Client: Which surface of the target does this minibinder cover?

Consultant: On ribosomal protein YlxQ from Eubacteriales, it covers a patch of strand and loop residues flanked by helices, plus the C-terminal tail, mainly using its own third and fourth helices. All structures and binding outcomes here are computed, not measured.

Client: Here is the target: MKNNKIYSLISLCARARRLCSGNFSVEKAVKNQSAYVVIVAKDASDNTKKLFDQKCNYYGIPYYEYGTKDELGKYSGNEMRTSIAILDEGFGNQIIKYMNVNENMEV

And the starting binder: SKEEREAMEFLEEVASKLPPEKAEEIRKVAEEMKRKIKAGEMDEEEYIRYQHELKAKLKEAGAKTVYIELVINKFRRFWLRGLAEAEAAAAAQ

Predicted structure:
Amino acid sequence: MKNNKIYSLISLCARARRLCSGNFSVEKAVKNQSAYVVIVAKDASDNTKKLFDQKCNYYGIPYYEYGTKDELGKYSGNEMRTSIAILDEGFGNQIIKYMNVNENMEV
Amino acid sequence: SKEEREAMEFLEEVASKLPPEKAEEIRKVAEEMKRKIKAGEMDEEEYIRYQHELKAKLKEAGAKTVYIELVINKFRRFWLRGLAEAEAAAAAQ
Repeated sequence: MKNNKIYSLISLCARARRLCSGNFSVEKAVKNQSAYVVIVAKDASDNTKKLFDQKCNYYGIPYYEYGTKDELGKYSGNEMRTSIAILDEGFGNQIIKYMNVNENMEV
Repeated sequence: SKEEREAMEFLEEVASKLPPEKAEEIRKVAEEMKRKIKAGEMDEEEYIRYQHELKAKLKEAGAKTVYIELVINKFRRFWLRGLAEAEAAAAAQ
């Protein structure tokens, strides 16, 4: 149930053209501060995960490991995708909330 | 601006739930960020330093991760709006 909401938000974001995908595009969005959330597939290589974790921390962008390359591709545009960036604050903040639902239960 | 109001109001909502001494430190950083953004005095290098300081103080004060990330996203949007306004003002010269 909760995981379906994150993929629903990703799909809506892609249809609104407020998402980019692929390591090159996502890294560019991190560096130019247009990303509000970065999601990297859990089955991405350790080097890819370290790269995005370090860059997102430097630029202050929320970083999550979530789903698989197949799932991220499916919900963002039909191809396997190692990484995606959410380019809209509203969609990004909703994803953040769902990613942290256990921590948010007191609210 | 809308972005300014949302960032500062949400920051205050979060800070009000933290230990008073820590909350005051957080407010001081946020107010300095606000002043510099509105004056067009905050470039990217400076923004990165201030947002790291704000994030670190929120974490030290015990703010939950979700609220830290929401605060930072709201301040990024506020800062980006300030950059756009400064660029527009420069282009009008």

The first round is I48→Y, where the binder's helix 3 rests against target Y58 and Y59. Which is predicted to bind more tightly, the variant or its parent, the best design so far?

Consultant: The parent, by far. The variant has no reliable modelled pose, so contacts cannot explain it. Tyrosine may be too bulky here.

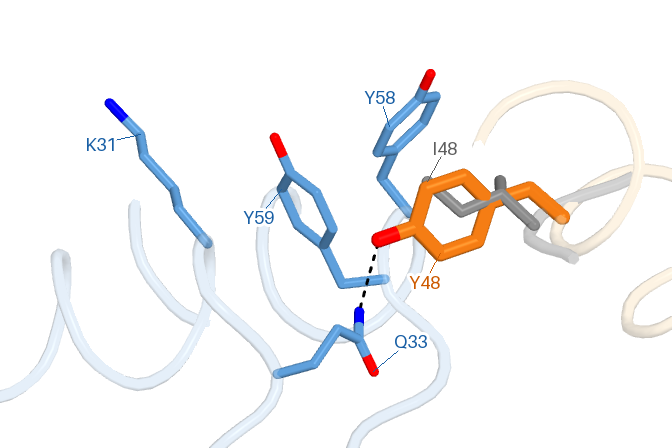
I48→Y near target K31, Q33, Y58 and Y59, with the old side chain gray, the new one orange and target residues blue. Here and below, any dashes link polar atoms that lie close in one sampled model; only those that persist from model to model count as bonds in the text.

Client: Binder K64, L70 and R77 touch target E103, N93/I96 and Y36/E89 respectively, with R77 salt-bridging E89. How would K64→N/L70→V/R77→Y fare?

Consultant: Likely worse than the parent. N64 leaves the target, V70 keeps only N93, and Y77 touches both partners without the salt bridge. Thinner packing may contribute, but no mutation is isolated.

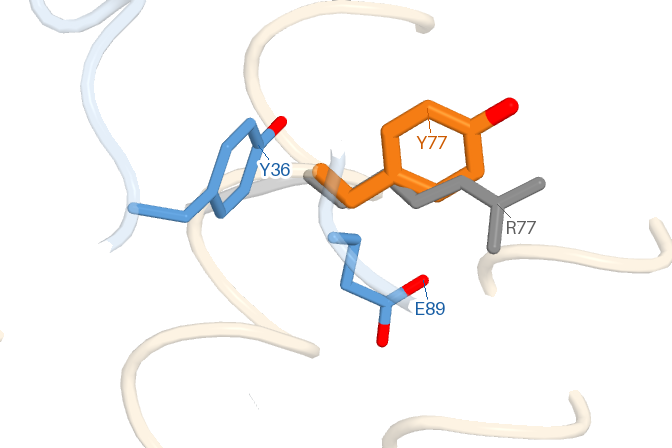
R77→Y beside target Y36 and E89.

Client: Binder N73, in helix 4, lies against target Y36 and hydrogen-bonds to its backbone and to N93. What's the verdict on N73→V?

Consultant: Unfavorable: weaker predicted binding. Valine touches Y36 and E89, but its side chain cannot hydrogen-bond, which probably explains the loss. Binder K74 also loses its salt bridge to target E89.

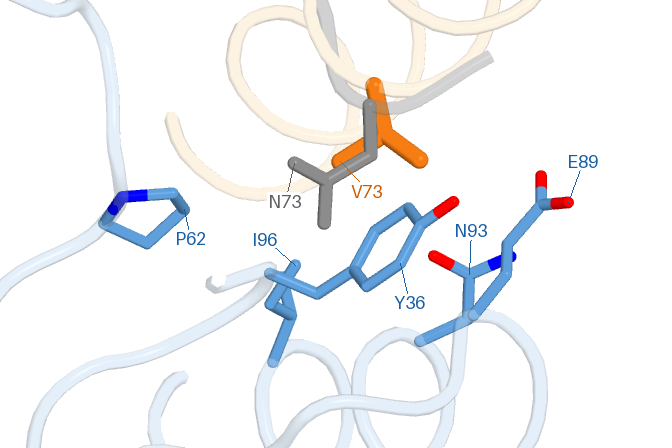
N73→V among target Y36, P62, E89, N93 and I96.

Client: Binder V66, early in helix 4, meets target K97 and N100. Does V66→A make the association less stable?

Consultant: No, it is predicted to become more stable, and this is the new parent. Alanine keeps only N100; a smaller side chain may let the helix settle more comfortably.

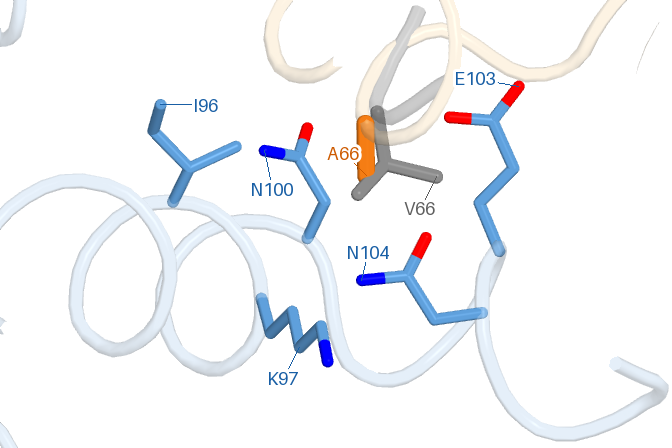
V66→A near target I96, K97, N100, E103 and N104.

Client: Binder Y47 grazes target Q33, while E69 lies against target P62 and I96. Could Y47→F/E69→D cost some grip?

Consultant: No, the modelled grip tightens, and both mutations carry forward. F47 packs against Q33, D69 keeps P62, and helix 4 gains contacts with target K97 and M105. Closer packing may be the reason, though neither mutation can take sole credit.

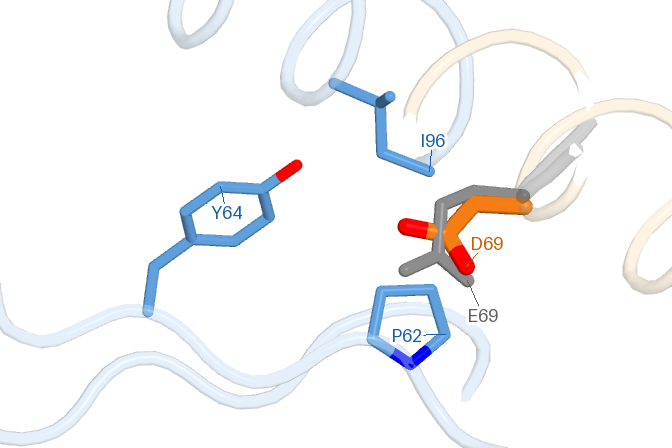
E69→D beside target P62, Y64 and I96.

Client: Binder L70 now touches target N93, I96, K97 and M105. Gain, loss or no change from L70→I?

Consultant: No predicted change, so the parent stays. Isoleucine keeps all but M105, suggesting that a similar hydrophobic side chain serves equally well.

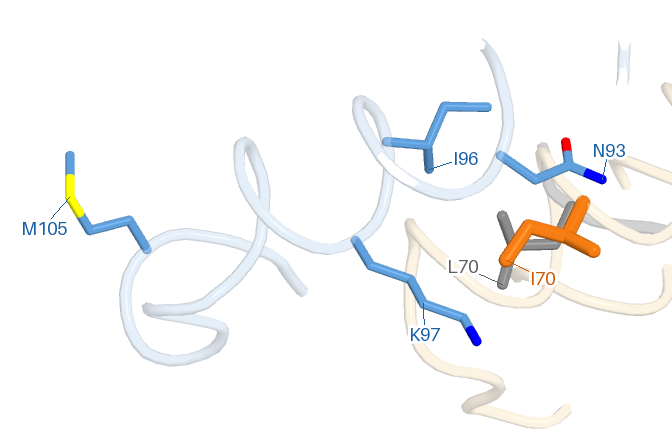
L70→I among target N93, I96, K97 and M105.

Client: Next is E21→D/Y67→D/L70→I. Binder E21 has no lasting contact, Y67 touches target M105 and hydrogen-bonds to the E106 backbone, and L70 sits as before. Which binds more tightly, variant or parent?

Consultant: Neither; the predictions look equivalent, and the parent stays. Neither aspartate engages the target steadily, and I70 again misses M105. Those tail contacts seem dispensable, or are offset by new hydrogen bonds from binder T65 to target E103.

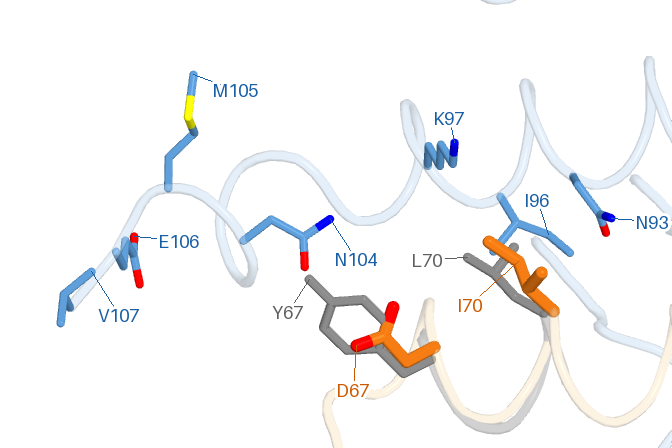
L70→I and Y67→D near target N93, I96, K97 and N104 through V107.

Client: Binder K17 has no lasting contact, E44 skims target K31, Q33 and Y59, and R77 still touches target Y36 and salt-bridges E89. How would K17→R/E44→M/R77→S fare?

Consultant: Likely better, and all three join the parent. R17 brushes target E106 and V107, M44 packs against N32 and Q33, and S77 hydrogen-bonds to Y36 and E89. The new packing and bonds may together outweigh the lost salt bridge.

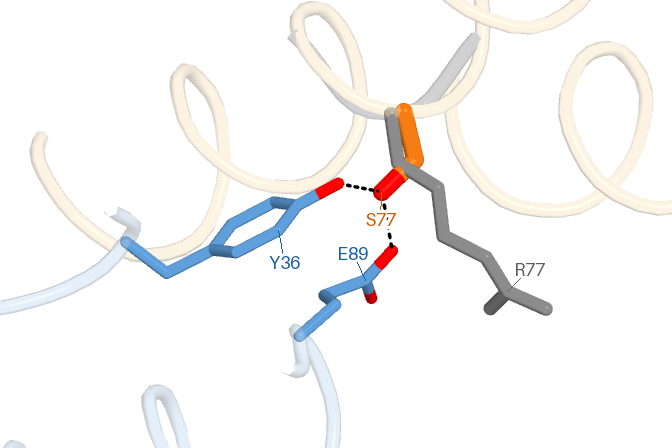
R77→S beside target Y36 and E89.

Client: In this parent, D69 touches target P62 and I96. What's the verdict on the reversal D69→E?

Consultant: Indifferent: no real predicted change, so D69 stays. Glutamate keeps both contacts and adds a hydrogen bond to target Y64. Either acid seems to fit, hinting that Y47→F mattered more in their shared round.

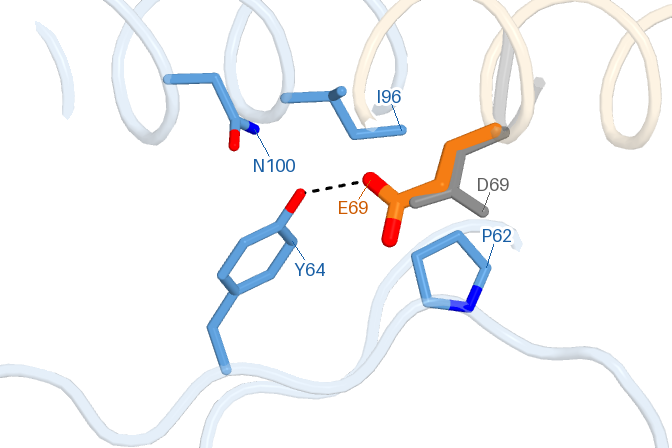
D69→E near target P62, Y64, I96 and N100.

Client: Binder A66 touches target N100 and M105, while N73 hydrogen-bonds to target Y36 and N93, and S77 to Y36 and E89. Does A66→V/N73→M/S77→R make the association less stable?

Consultant: Yes, far less stable in the prediction. V66 keeps only N100, and R77 regains its salt bridge. M73 spreads over target Y36, E89, G92, N93 and I96 without asparagine's hydrogen bonds. Their loss is a plausible cause, but the two reversals may contribute.

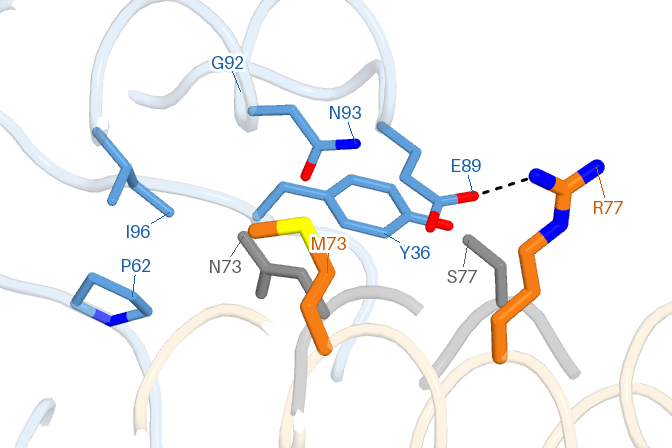
N73→M and S77→R among target Y36, P62, E89, G92, N93 and I96.

Client: Starting from those same A66 and N73 contacts, could A66→S/N73→W cost some grip?

Consultant: Yes, the predicted grip loosens greatly. S66 only grazes target I96 and E103, while W73 reaches across a broad patch including Y36, V37, P62 and I96. The large ring probably cannot substitute for well-placed polar bonds, although serine's share is unknown.

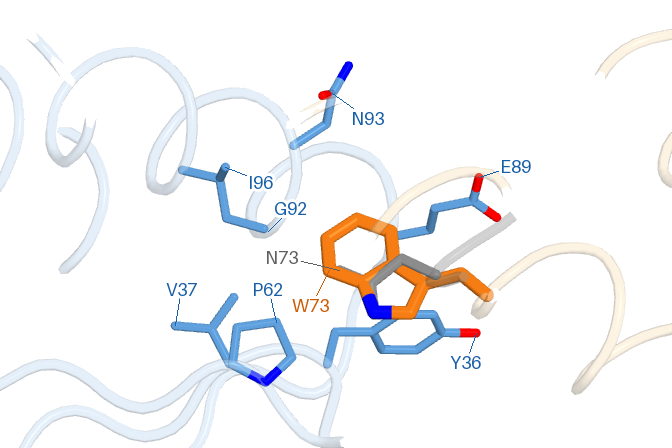
N73→W among target Y36, V37, P62, E89, G92, N93 and I96.

Client: Binder E13 has no lasting contact. R76 lies against target Q33 and Y36, hydrogen-bonding to Q33 and the G60 backbone. Gain, loss or no change from E13→L/R76→S?

Consultant: A large predicted loss. The binder adopts a different pose, with S76 against target F91. Arginine's reach and hydrogen bonds may anchor the original orientation, though an effect of E13→L cannot be excluded.

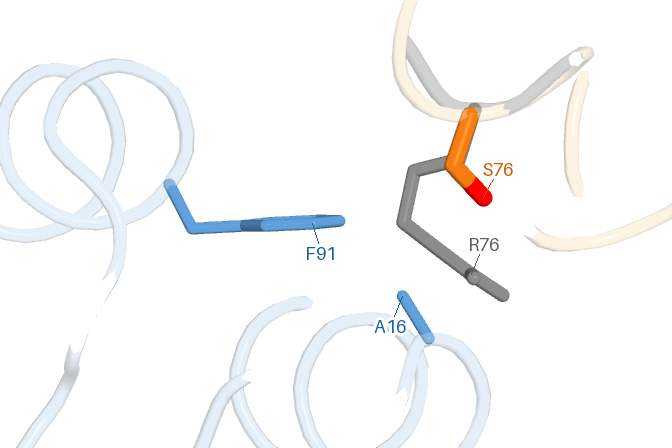
R76→S near target A16 and F91, with the old binder laid onto the new pose.

Client: Binder I48 currently rests on target Y59. Which binds more tightly, the I48→Q variant or the parent?

Consultant: Neither, by prediction, so I48 stays. Glutamine keeps Y59 and adds a hydrogen bond to the target's Y58 backbone. Polarity seems acceptable here, which fits the idea that tyrosine's problem is bulk.

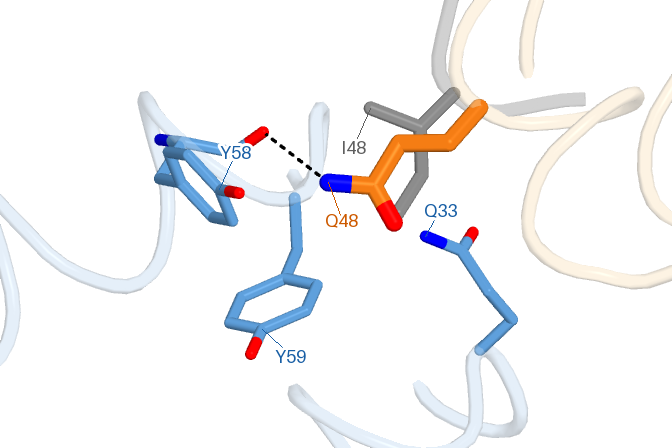
I48→Q beside target Q33, Y58 and Y59.

Client: Binder M44 touches target N32 and Q33, and Q51 hydrogen-bonds to the target's Y59 backbone. How would M44→Q/Q51→I fare?

Consultant: Likely on par with the parent, which stays. I51 loses its bond, but Q44 keeps Q33 and bonds to the target's K31 backbone, and binder H52 gains a bond to the N57 backbone. These changes may balance, or each may matter little.

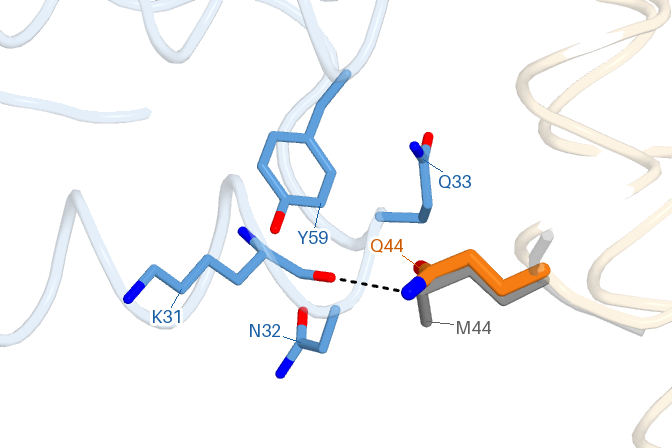
M44→Q near target K31, N32, Q33 and Y59.

Client: Binder N73 still bridges the target's Y36 backbone and N93. What's the verdict on N73→I?

Consultant: Unfavorable: weaker computed binding. Isoleucine touches target Y36, P62, E89, N93 and I96 but loses the hydrogen bonds. As with valine, a lone mutation suggests that nonpolar contact cannot replace them.

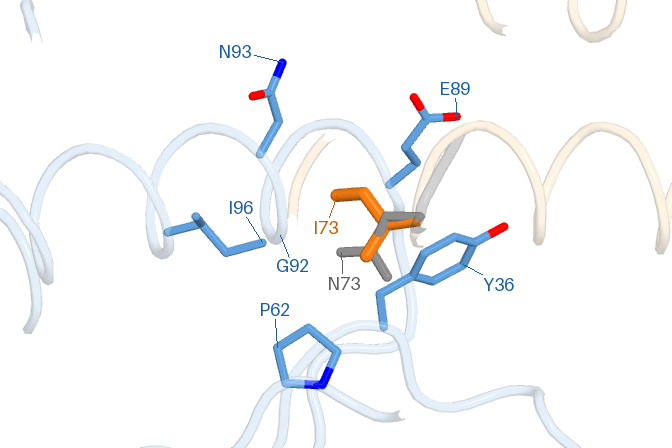
N73→I among target Y36, P62, E89, G92, N93 and I96.

Client: Does M44→Q alone, replacing the methionine against target N32 and Q33, make the association less stable?

Consultant: No, predicted stability is about the same, and M44 stays. Glutamine again exchanges N32 packing for a K31 backbone bond, apparently an even trade.

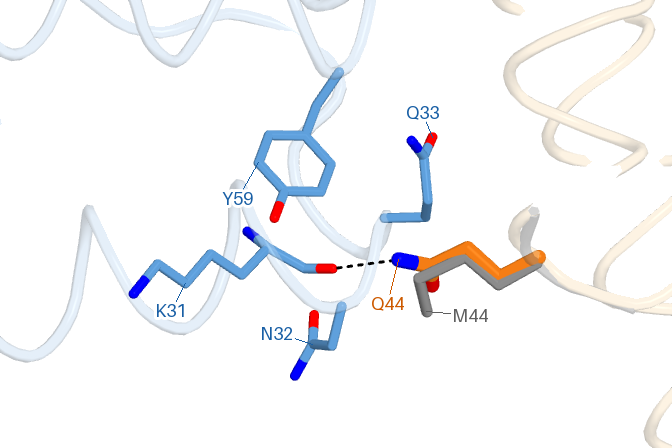
M44→Q beside target K31, N32, Q33 and Y59.

Client: Binder I48 and Q51 engage target Y59, and L70 touches target N93, I96, K97 and M105. Could I48→V/Q51→D/L70→V cost some grip?

Consultant: No, the expected grip stays as before, and so does the parent. V48 and D51 only skim the Y59 region, and V70 keeps just N93. Binder D69 gains a hydrogen bond to target Y64, but the contacts do not clearly explain this tolerance. It also cautions against blaming L70→V for the second round.

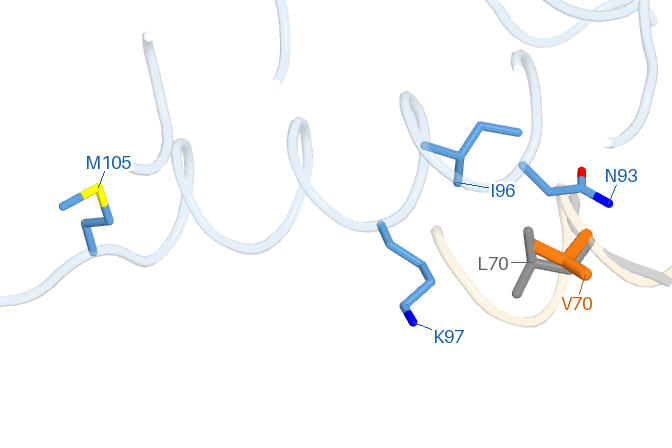
L70→V among target N93, I96, K97 and M105.

Client: Which design is best overall?

Consultant: The one carrying K17→R/E44→M/Y47→F/V66→A/E69→D/R77→S. It is predicted to bind far better than the start, with a confidently modelled interface.

Its sequence is: SKEEREAMEFLEEVASRLPPEKAEEIRKVAEEMKRKIKAGEMDMEEFIRYQHELKAKLKEAGAKTAYIDLVINKFRSFWLRGLAEAEAAAAAQ

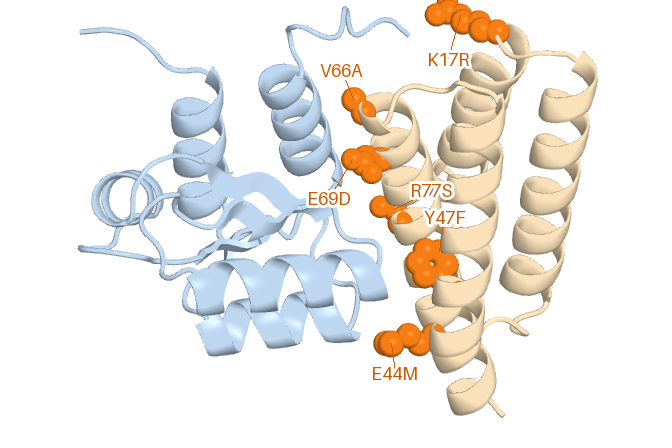
The final complex, with the target pale blue, the binder pale orange and side chains that differ from the start as orange spheres.

Client: What does this target want from a binder?

Consultant: The predictions favor polar anchors on binder helix 4: asparagine at 73, bonding to the target's Y36 backbone and N93, and probably arginine at 76, reaching Q33 and G60. They prefer alanine to valine at 66. Binder F47 and M44 against target Q33, and S77 bonding to Y36 and E89, belong to favored combinations, though their individual benefits are unproven.

Other binder positions look permissive: either acid at 69, leucine or isoleucine at 70, and glutamine at 44 or 48. The predictions argue against tyrosine at 48, probably against shortening 76, and most consistently against hydrophobic replacements at 73, even when they touch more of the target.